The target is the HTH-type transcriptional repressor yvoA.

Target sequence: MDLDYFKKTFKLDSTSSEPMYKQISNYLKRMIQMGILKEGDQMIPEVTICNELNVSRSTVRLAMAELLDEGLLVRYRGKGSYVADNRMKRPINYLYNFTESMHDIGAQASSVVLNAEVLSEIPEEVREKLQLPKEQRKVFYLHRIRCGNKEPMLVEHTYIPYYLCNGIEAYDFSSISLYYILDSLYGLEPYHATETIEAVNMTEDERKILRCQKNIPAFRIKRISHTETGLIYEYTESTSRSDRNVFQLELYKNQTAGKNPVNIQRNFRRD

Starting minibinder: GEDYMEIVAGMTPNEIVMYFHVRFMDLARAGKLDEAEKFIDEVERQVEEDESLSREKTMAIFREIRFMKRILRKWRAMAQ

Predicted complex (target, then binder):
Amino acid sequence: MDLDYFKKTFKLDSTSSEPMYKQISNYLKRMIQMGILKEGDQMIPEVTICNELNVSRSTVRLAMAELLDEGLLVRYRGKGSYVADNRMKRPINYLYNFTESMHDIGAQASSVVLNAEVLSEIPEEVREKLQLPKEQRKVFYLHRIRCGNKEPMLVEHTYIPYYLCNGIEAYDFSSISLYYILDSLYGLEPYHATETIEAVNMTEDERKILRCQKNIPAFRIKRISHTETGLIYEYTESTSRSDRNVFQLELYKNQTAGKNPVNIQRNFRRD
Amino acid sequence: GEDYMEIVAGMTPNEIVMYFHVRFMDLARAGKLDEAEKFIDEVERQVEEDESLSREKTMAIFREIRFMKRILRKWRAMAQ
């Protein structure tokens, strides 16, 4: 937002019962809500606002402090204040969690580790999905069957950039939560994930692993996970039985501002 | 020491975040929480003084600094 727009669209009302700092903060909030001030935009400097409105520095500081306290601005020391991205701070911890999904249907979660190793040669697709730095060629690879009441539900191939998780191969992920270890020991807290879902034919190996007596279709799910700072720490490709898994979407009519566009629930059937 | 802004100058924002995250967590997991704090402070000092990085890269570094500080507070609380 430029200064000319500010001059044309905002005037203090000295006859109002509302404090001047509140008039300023409410105006700036409206500009953020309307998208005139966008995420990443630098806020008009305090001194500029003081000069244009003929108000004290303490009045403008109170207005800015309110925006900062509400998380609408972020201050970077030596760089100024910028409009925050409030719409991107949604945690993802419960969108997909196999153990919690099993609990929701009254099943006991368990896992079988088929392979766990550090790989120096990985598929190009994995390298691209993880956006690995040129010098980082290793991933931790984890291949697991995920089970409900000891019955196979899905099989996963998980890839994690190894230098984010040095030493992780010492843990037994048949009994320990991968996400717990990533968070508690490596600071890799889940925040955002992108998933694609594709209908596929099972391979013969997948059918055997999942103990499917019939040739049924499956869902192939590819997940890329990020921390709140956008650090990509996981790529997981899983194959889920179509006879034990249903995806639910909750859709909302024409909602705007501050929303995640889609929330996907994964529901596993007991029978 | 090290000139972190020069080291990261050719990196993408994701690579920069990854670089600082790993350096910080290596110190923290080794139990060197005071050194981890000094590392964060030095990165912060350098990015505040830097004029060469793009705005996108600068913001990525500040976001990671906040994240590392939050992790450090959490780890210091568990050590008590």

Every structure here was computed, and every verdict on binding comes from a predicted interface score, not a measurement.

## Mutant 1: E64P

E64P, in the binder's fourth helix, left predicted affinity about level and was not kept. Proline gave up glutamate's hydrogen bond to target T229 and only grazed that residue. The pose also shifted, with binder H21 losing contact with target G187 and L188.

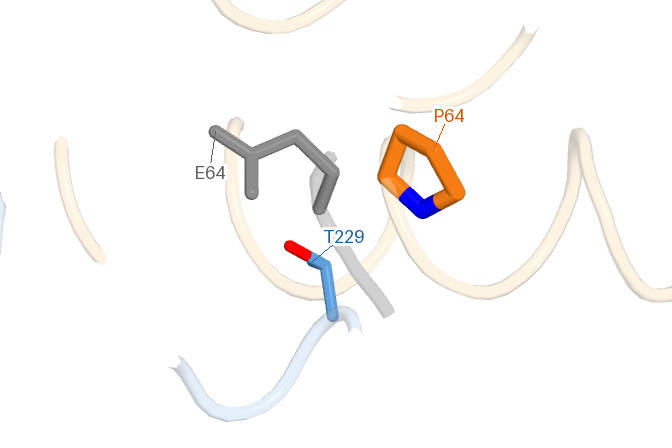
E64P beside target T229, with the old side chain in gray, the new one in orange and the target in blue. Here and below, any dashes link polar atoms that lie close in one sampled model; the description keeps to bonds found in a majority of the models.

## Mutant 2: E64I

E64I ranked higher and became the working design. Isoleucine also made little contact with target T229, but binder R63 gained a hydrogen bond to that residue's backbone, and binder F67 settled against target G187. The benefit may have come through these neighbors.

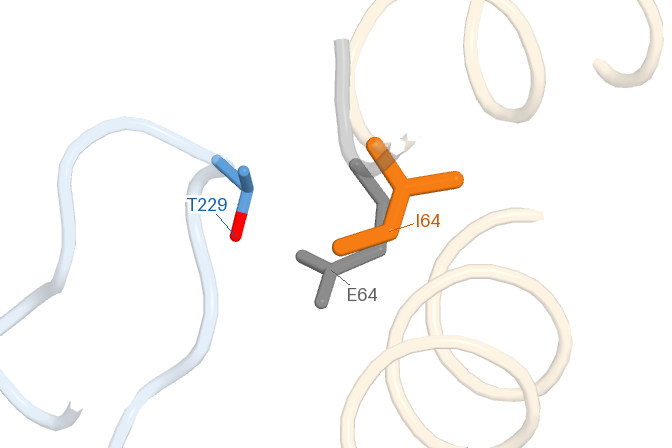
E64I next to target T229.

## Mutant 3: M59R

M59R, also in helix 4, made no real difference to the ranking and was set aside. Methionine had rested against target Y76 and Y82, whereas arginine only brushed Y76, suggesting that this aromatic patch contributed little.

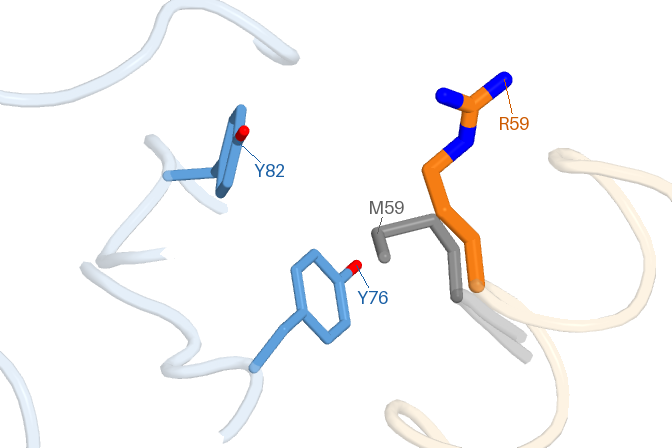
M59R with target Y76 and Y82.

## Mutant 4: M18L+R55K

M18L+R55K was predicted to bind worse and was dropped. In helix 2, the branched leucine kept methionine's contacts with target Y163 and L231 but traded P133 for L164. In helix 4, lysine lost arginine's contact with target Y82, and binder R63 lost its hydrogen bond. Either change could have been responsible.

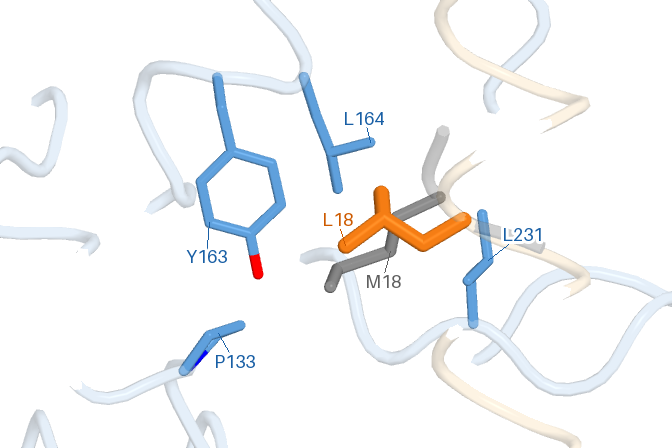
M18L among target P133, Y163, L164 and L231.

## Mutant 5: N14A+F67Y

Predicted affinity rose with N14A+F67Y, and both changes joined the working design. Binder position 14, in helix 2, had little contact before or after. At 67, tyrosine kept an aromatic ring against target E228 and T229 and added hydrogen bonds to the backbone of G187 and E189. A hydroxyl suits such exposed loop backbone and is a plausible explanation, though neither change was tested alone.

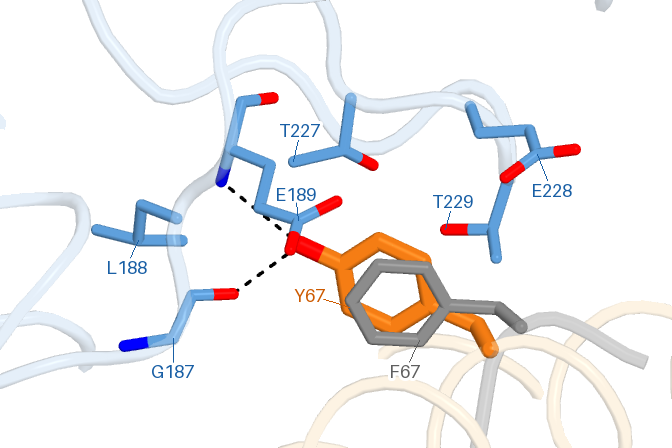
F67Y with target G187, L188, E189, T227, E228 and T229.

## Mutant 6: M18G

M18G was superior by the score and was carried forward. Methionine had leaned on target P133 and Y163, while glycine hardly reached the target. However, binder E15 regained contact with target P133, and binder H21 with target G187. Glycine usually costs a helix some stability, but removing bulk here may have let helix 2 sit better.

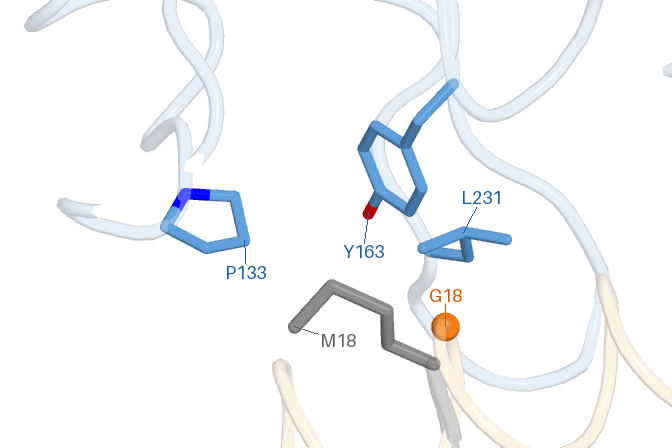
M18G near target P133, Y163 and L231.

## Mutant 7: G18A+R70K+K74R

G18A+R70K+K74R ranked alongside the working design, which stayed as it was. The small alanine met target Y163. In helix 4, K70 preserved the salt bridges to target E189 and E228, while R74 kept the one to E189 but lost D183. Retaining positive charge opposite these acidic residues may have been enough.

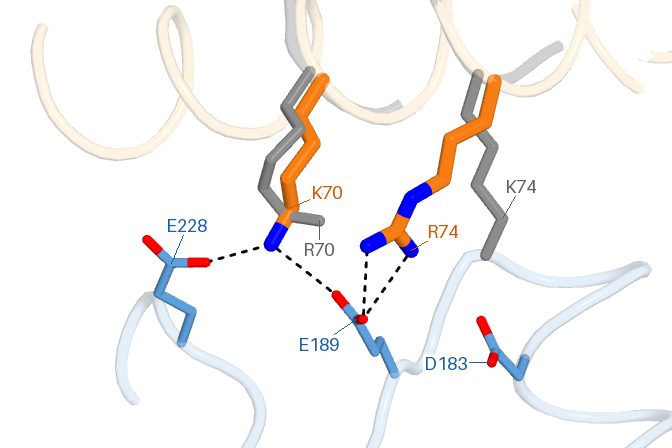
R70K+K74R facing target D183, E189 and E228.

## Mutant 8: H21V

Predicted affinity fell sharply with H21V, and it was rejected. This helix 2 histidine had hydrogen-bonded to the backbone of target Y186 while nestling against G187, L188 and L231. Valine is shorter and its side chain cannot form that bond. Those losses probably mattered, but the mutant could not be placed reliably on the target, so its contacts are unknown.

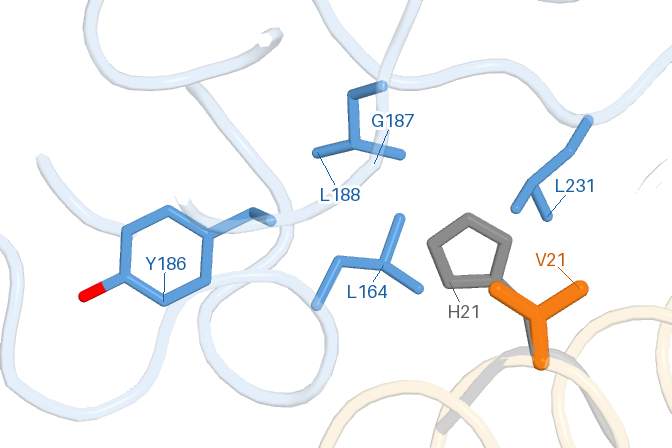
H21V laid onto the earlier design's pose, with target L164, Y186, G187, L188 and L231.

## Mutant 9: R70K+I71L+W75I

The score was essentially unmoved by R70K+I71L+W75I, and these helix 4 changes were not adopted. Lysine again maintained the salt bridges, and position 71 switched from target E189 to G187. Isoleucine at 75 lost tryptophan's contact with target L185, which therefore looked dispensable in this combination.

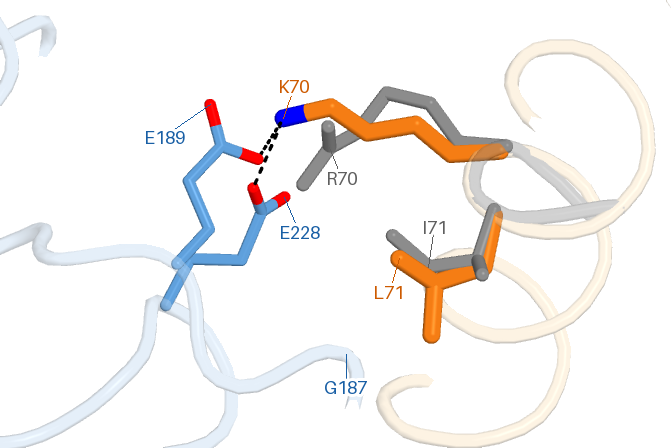
R70K+I71L with target G187, E189 and E228, the old binder laid onto the new pose.

## Mutant 10: R29H+R70A

R29H+R70A ranked far lower and was discarded. In helix 2, R29 had lain along target L185 and Y186 and hydrogen-bonded to the L185 backbone; histidine kept only the packing with L185. Alanine at 70 erased the salt bridges to target E189 and E228. With both helices losing polar contacts, the cost could not be assigned to either.

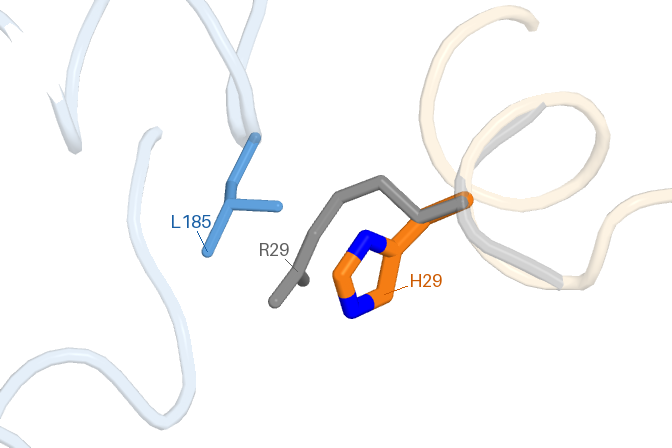
R29H beside target L185, the old binder laid onto the new pose.

## Mutant 11: R70H

R70H was predicted to bind about as well as the working design and was not retained. Histidine replaced the salt bridges with a hydrogen bond and packing against target E189. The salt bridges from position 70 thus appeared optional, at least when another polar contact took their place.

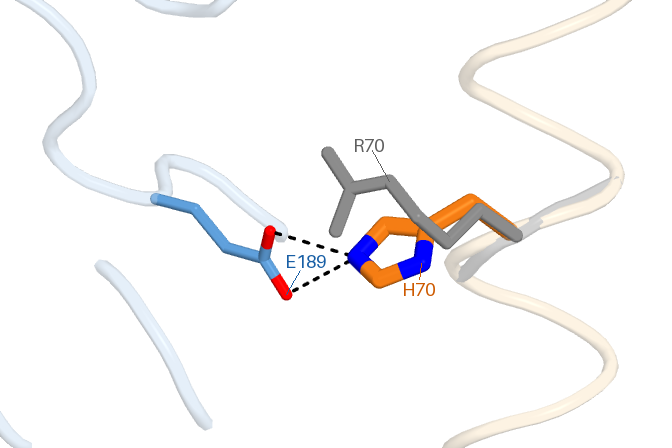
R70H beside target E189, the old binder overlaid on the new pose.

## Mutant 12: Y67M

Y67M was inferior by the score, so tyrosine stayed. Methionine still lay against target T227 and T229 but lost E228 and the hydrogen bonds to the G187 and E189 backbone. Hydrophobic contact alone seemed a poor substitute for a ring with a polar tip.

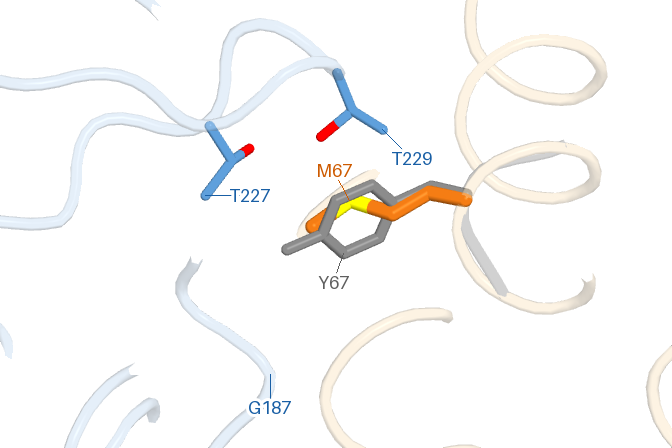
Y67M with target G187, T227 and T229, the old binder laid onto the new pose.

## Mutant 13: R29V+I64N+Y67T

R29V+I64N+Y67T was expected to reduce affinity greatly and went no further. No dependable pose emerged. Valine and threonine are probably too short to reproduce the bonds that binder R29 and Y67 made to the target backbone, though a cost from asparagine at the lightly engaged position 64 could not be excluded.

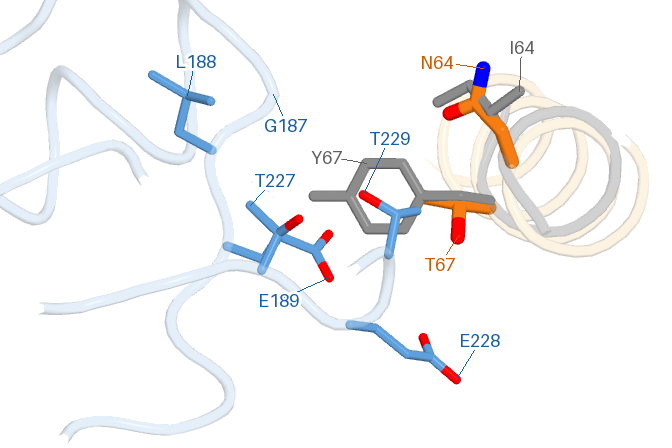
Y67T+I64N laid onto the earlier design's pose, with target G187, L188, E189, T227, E228 and T229.

## Mutant 14: V22I+R29S

V22I+R29S ranked lower and was left behind. Isoleucine in helix 2 met the same hydrophobic target residues as valine, Y163 and L164. Serine lost arginine's hydrogen bond and scarcely reached target L185. The contacts point toward position 29, although the added bulk at 22 may also have mattered.

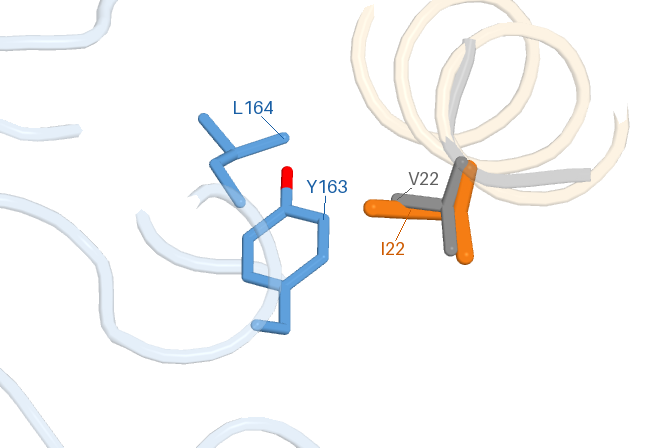
V22I against target Y163 and L164, the old binder overlaid on the new pose.

## Mutant 15: A14E+R29M+R63N

A14E+R29M+R63N was predicted to bind much worse and was not kept. Glutamate, like alanine, only skimmed target L231, and N63 formed a hydrogen bond to target Y76. Methionine at 29 held on to target Y186 but lost L185, including the backbone bond. A long nonpolar chain may be unable to replace arginine there, but this mutant did not isolate that effect.

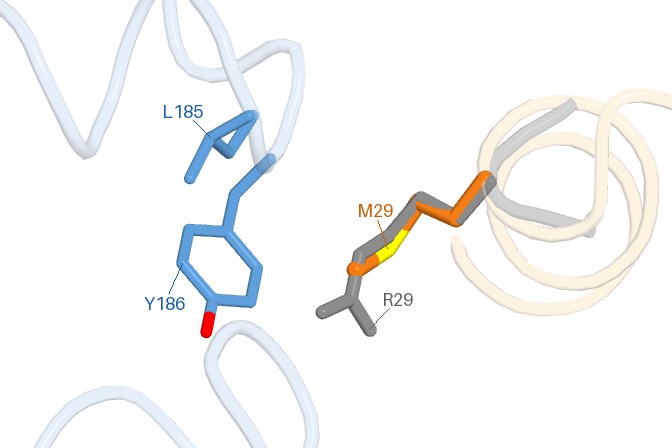
R29M with target L185 and Y186, the old binder laid onto the new pose.

## Mutant 16: V17I+M59R+M78R

V17I+M59R+M78R was expected to enhance affinity and became the working design. In helix 2, isoleucine offered a larger hydrophobic side chain to the same target residues, T229 and L231. Position 59 had no lasting contact before or after. Near the end of helix 4, R78 hydrogen-bonded to the backbone of target S184, where methionine had made no stable contact. Fuller packing, the new bond or both may have helped.

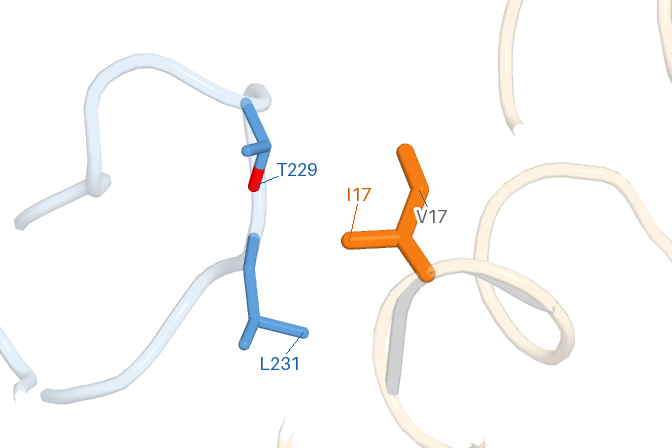
V17I against target T229 and L231, the old binder overlaid on the new pose.

## Mutant 17: E44F+R63L+R70H

Predicted affinity held about steady with E44F+R63L+R70H, leaving the working design unchanged. Position 44, in helix 3, stayed clear of the target. Leucine lost arginine's hydrogen bond to the backbone of target T229, and H70 again exchanged salt bridges for a hydrogen bond to target E189. Neither arginine appeared essential.

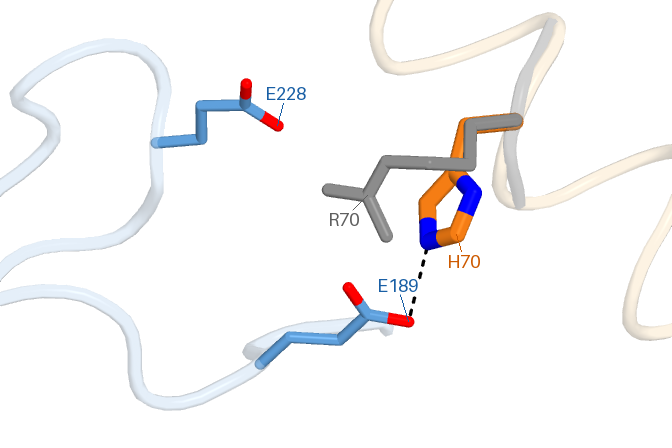
R70H with target E189 and E228.

## The best design

Mutant 16 was the best overall and ranked far above the start, with a confidently predicted interface. It carried N14A+V17I+M18G+M59R+E64I+F67Y+M78R.

Final sequence: GEDYMEIVAGMTPAEIIGYFHVRFMDLARAGKLDEAEKFIDEVERQVEEDESLSREKTRAIFRIIRYMKRILRKWRARAQ

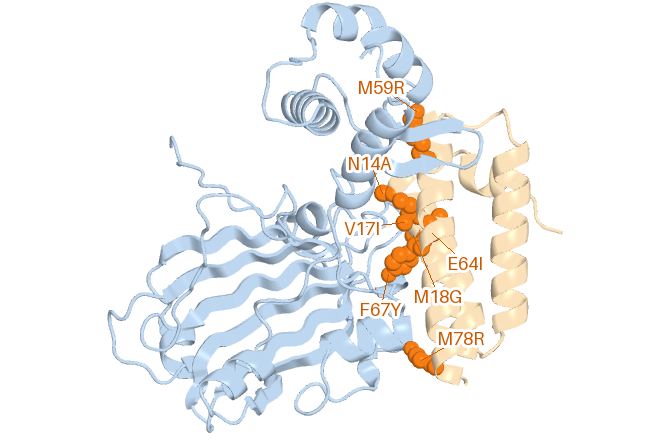
The whole final complex, with the target in pale blue, the binder in pale orange and side chains that differ from the start as orange spheres.

## What this target wants

The predictions favor a binder whose helices 2 and 4 hydrogen-bond to the target backbone from S184 to E189. The best-supported choices are histidine at binder position 21 and tyrosine at 67, both rings that combine packing with a polar group. Arginine at 29 also looks important, since every mutant replacing it ranked lower, though always alongside other changes. Arginine at 78 may extend this bonding.

Around that core, the models favor hydrophobic binder residues: I17 against target T229 and L231, V22 against Y163 and L164, and M25 against Y186. They prefer a small residue at binder position 18, and isoleucine over glutamate or proline at 64. Opposite the target's acidic D183, E189 and E228, lysine or arginine serves at binder positions 70 and 74, and histidine is tolerated at 70.

The changes to avoid, by these predictions, are restoring bulk at binder position 18 and replacing H21, R29 or Y67 with side chains too short or too nonpolar to bond with the target's backbone.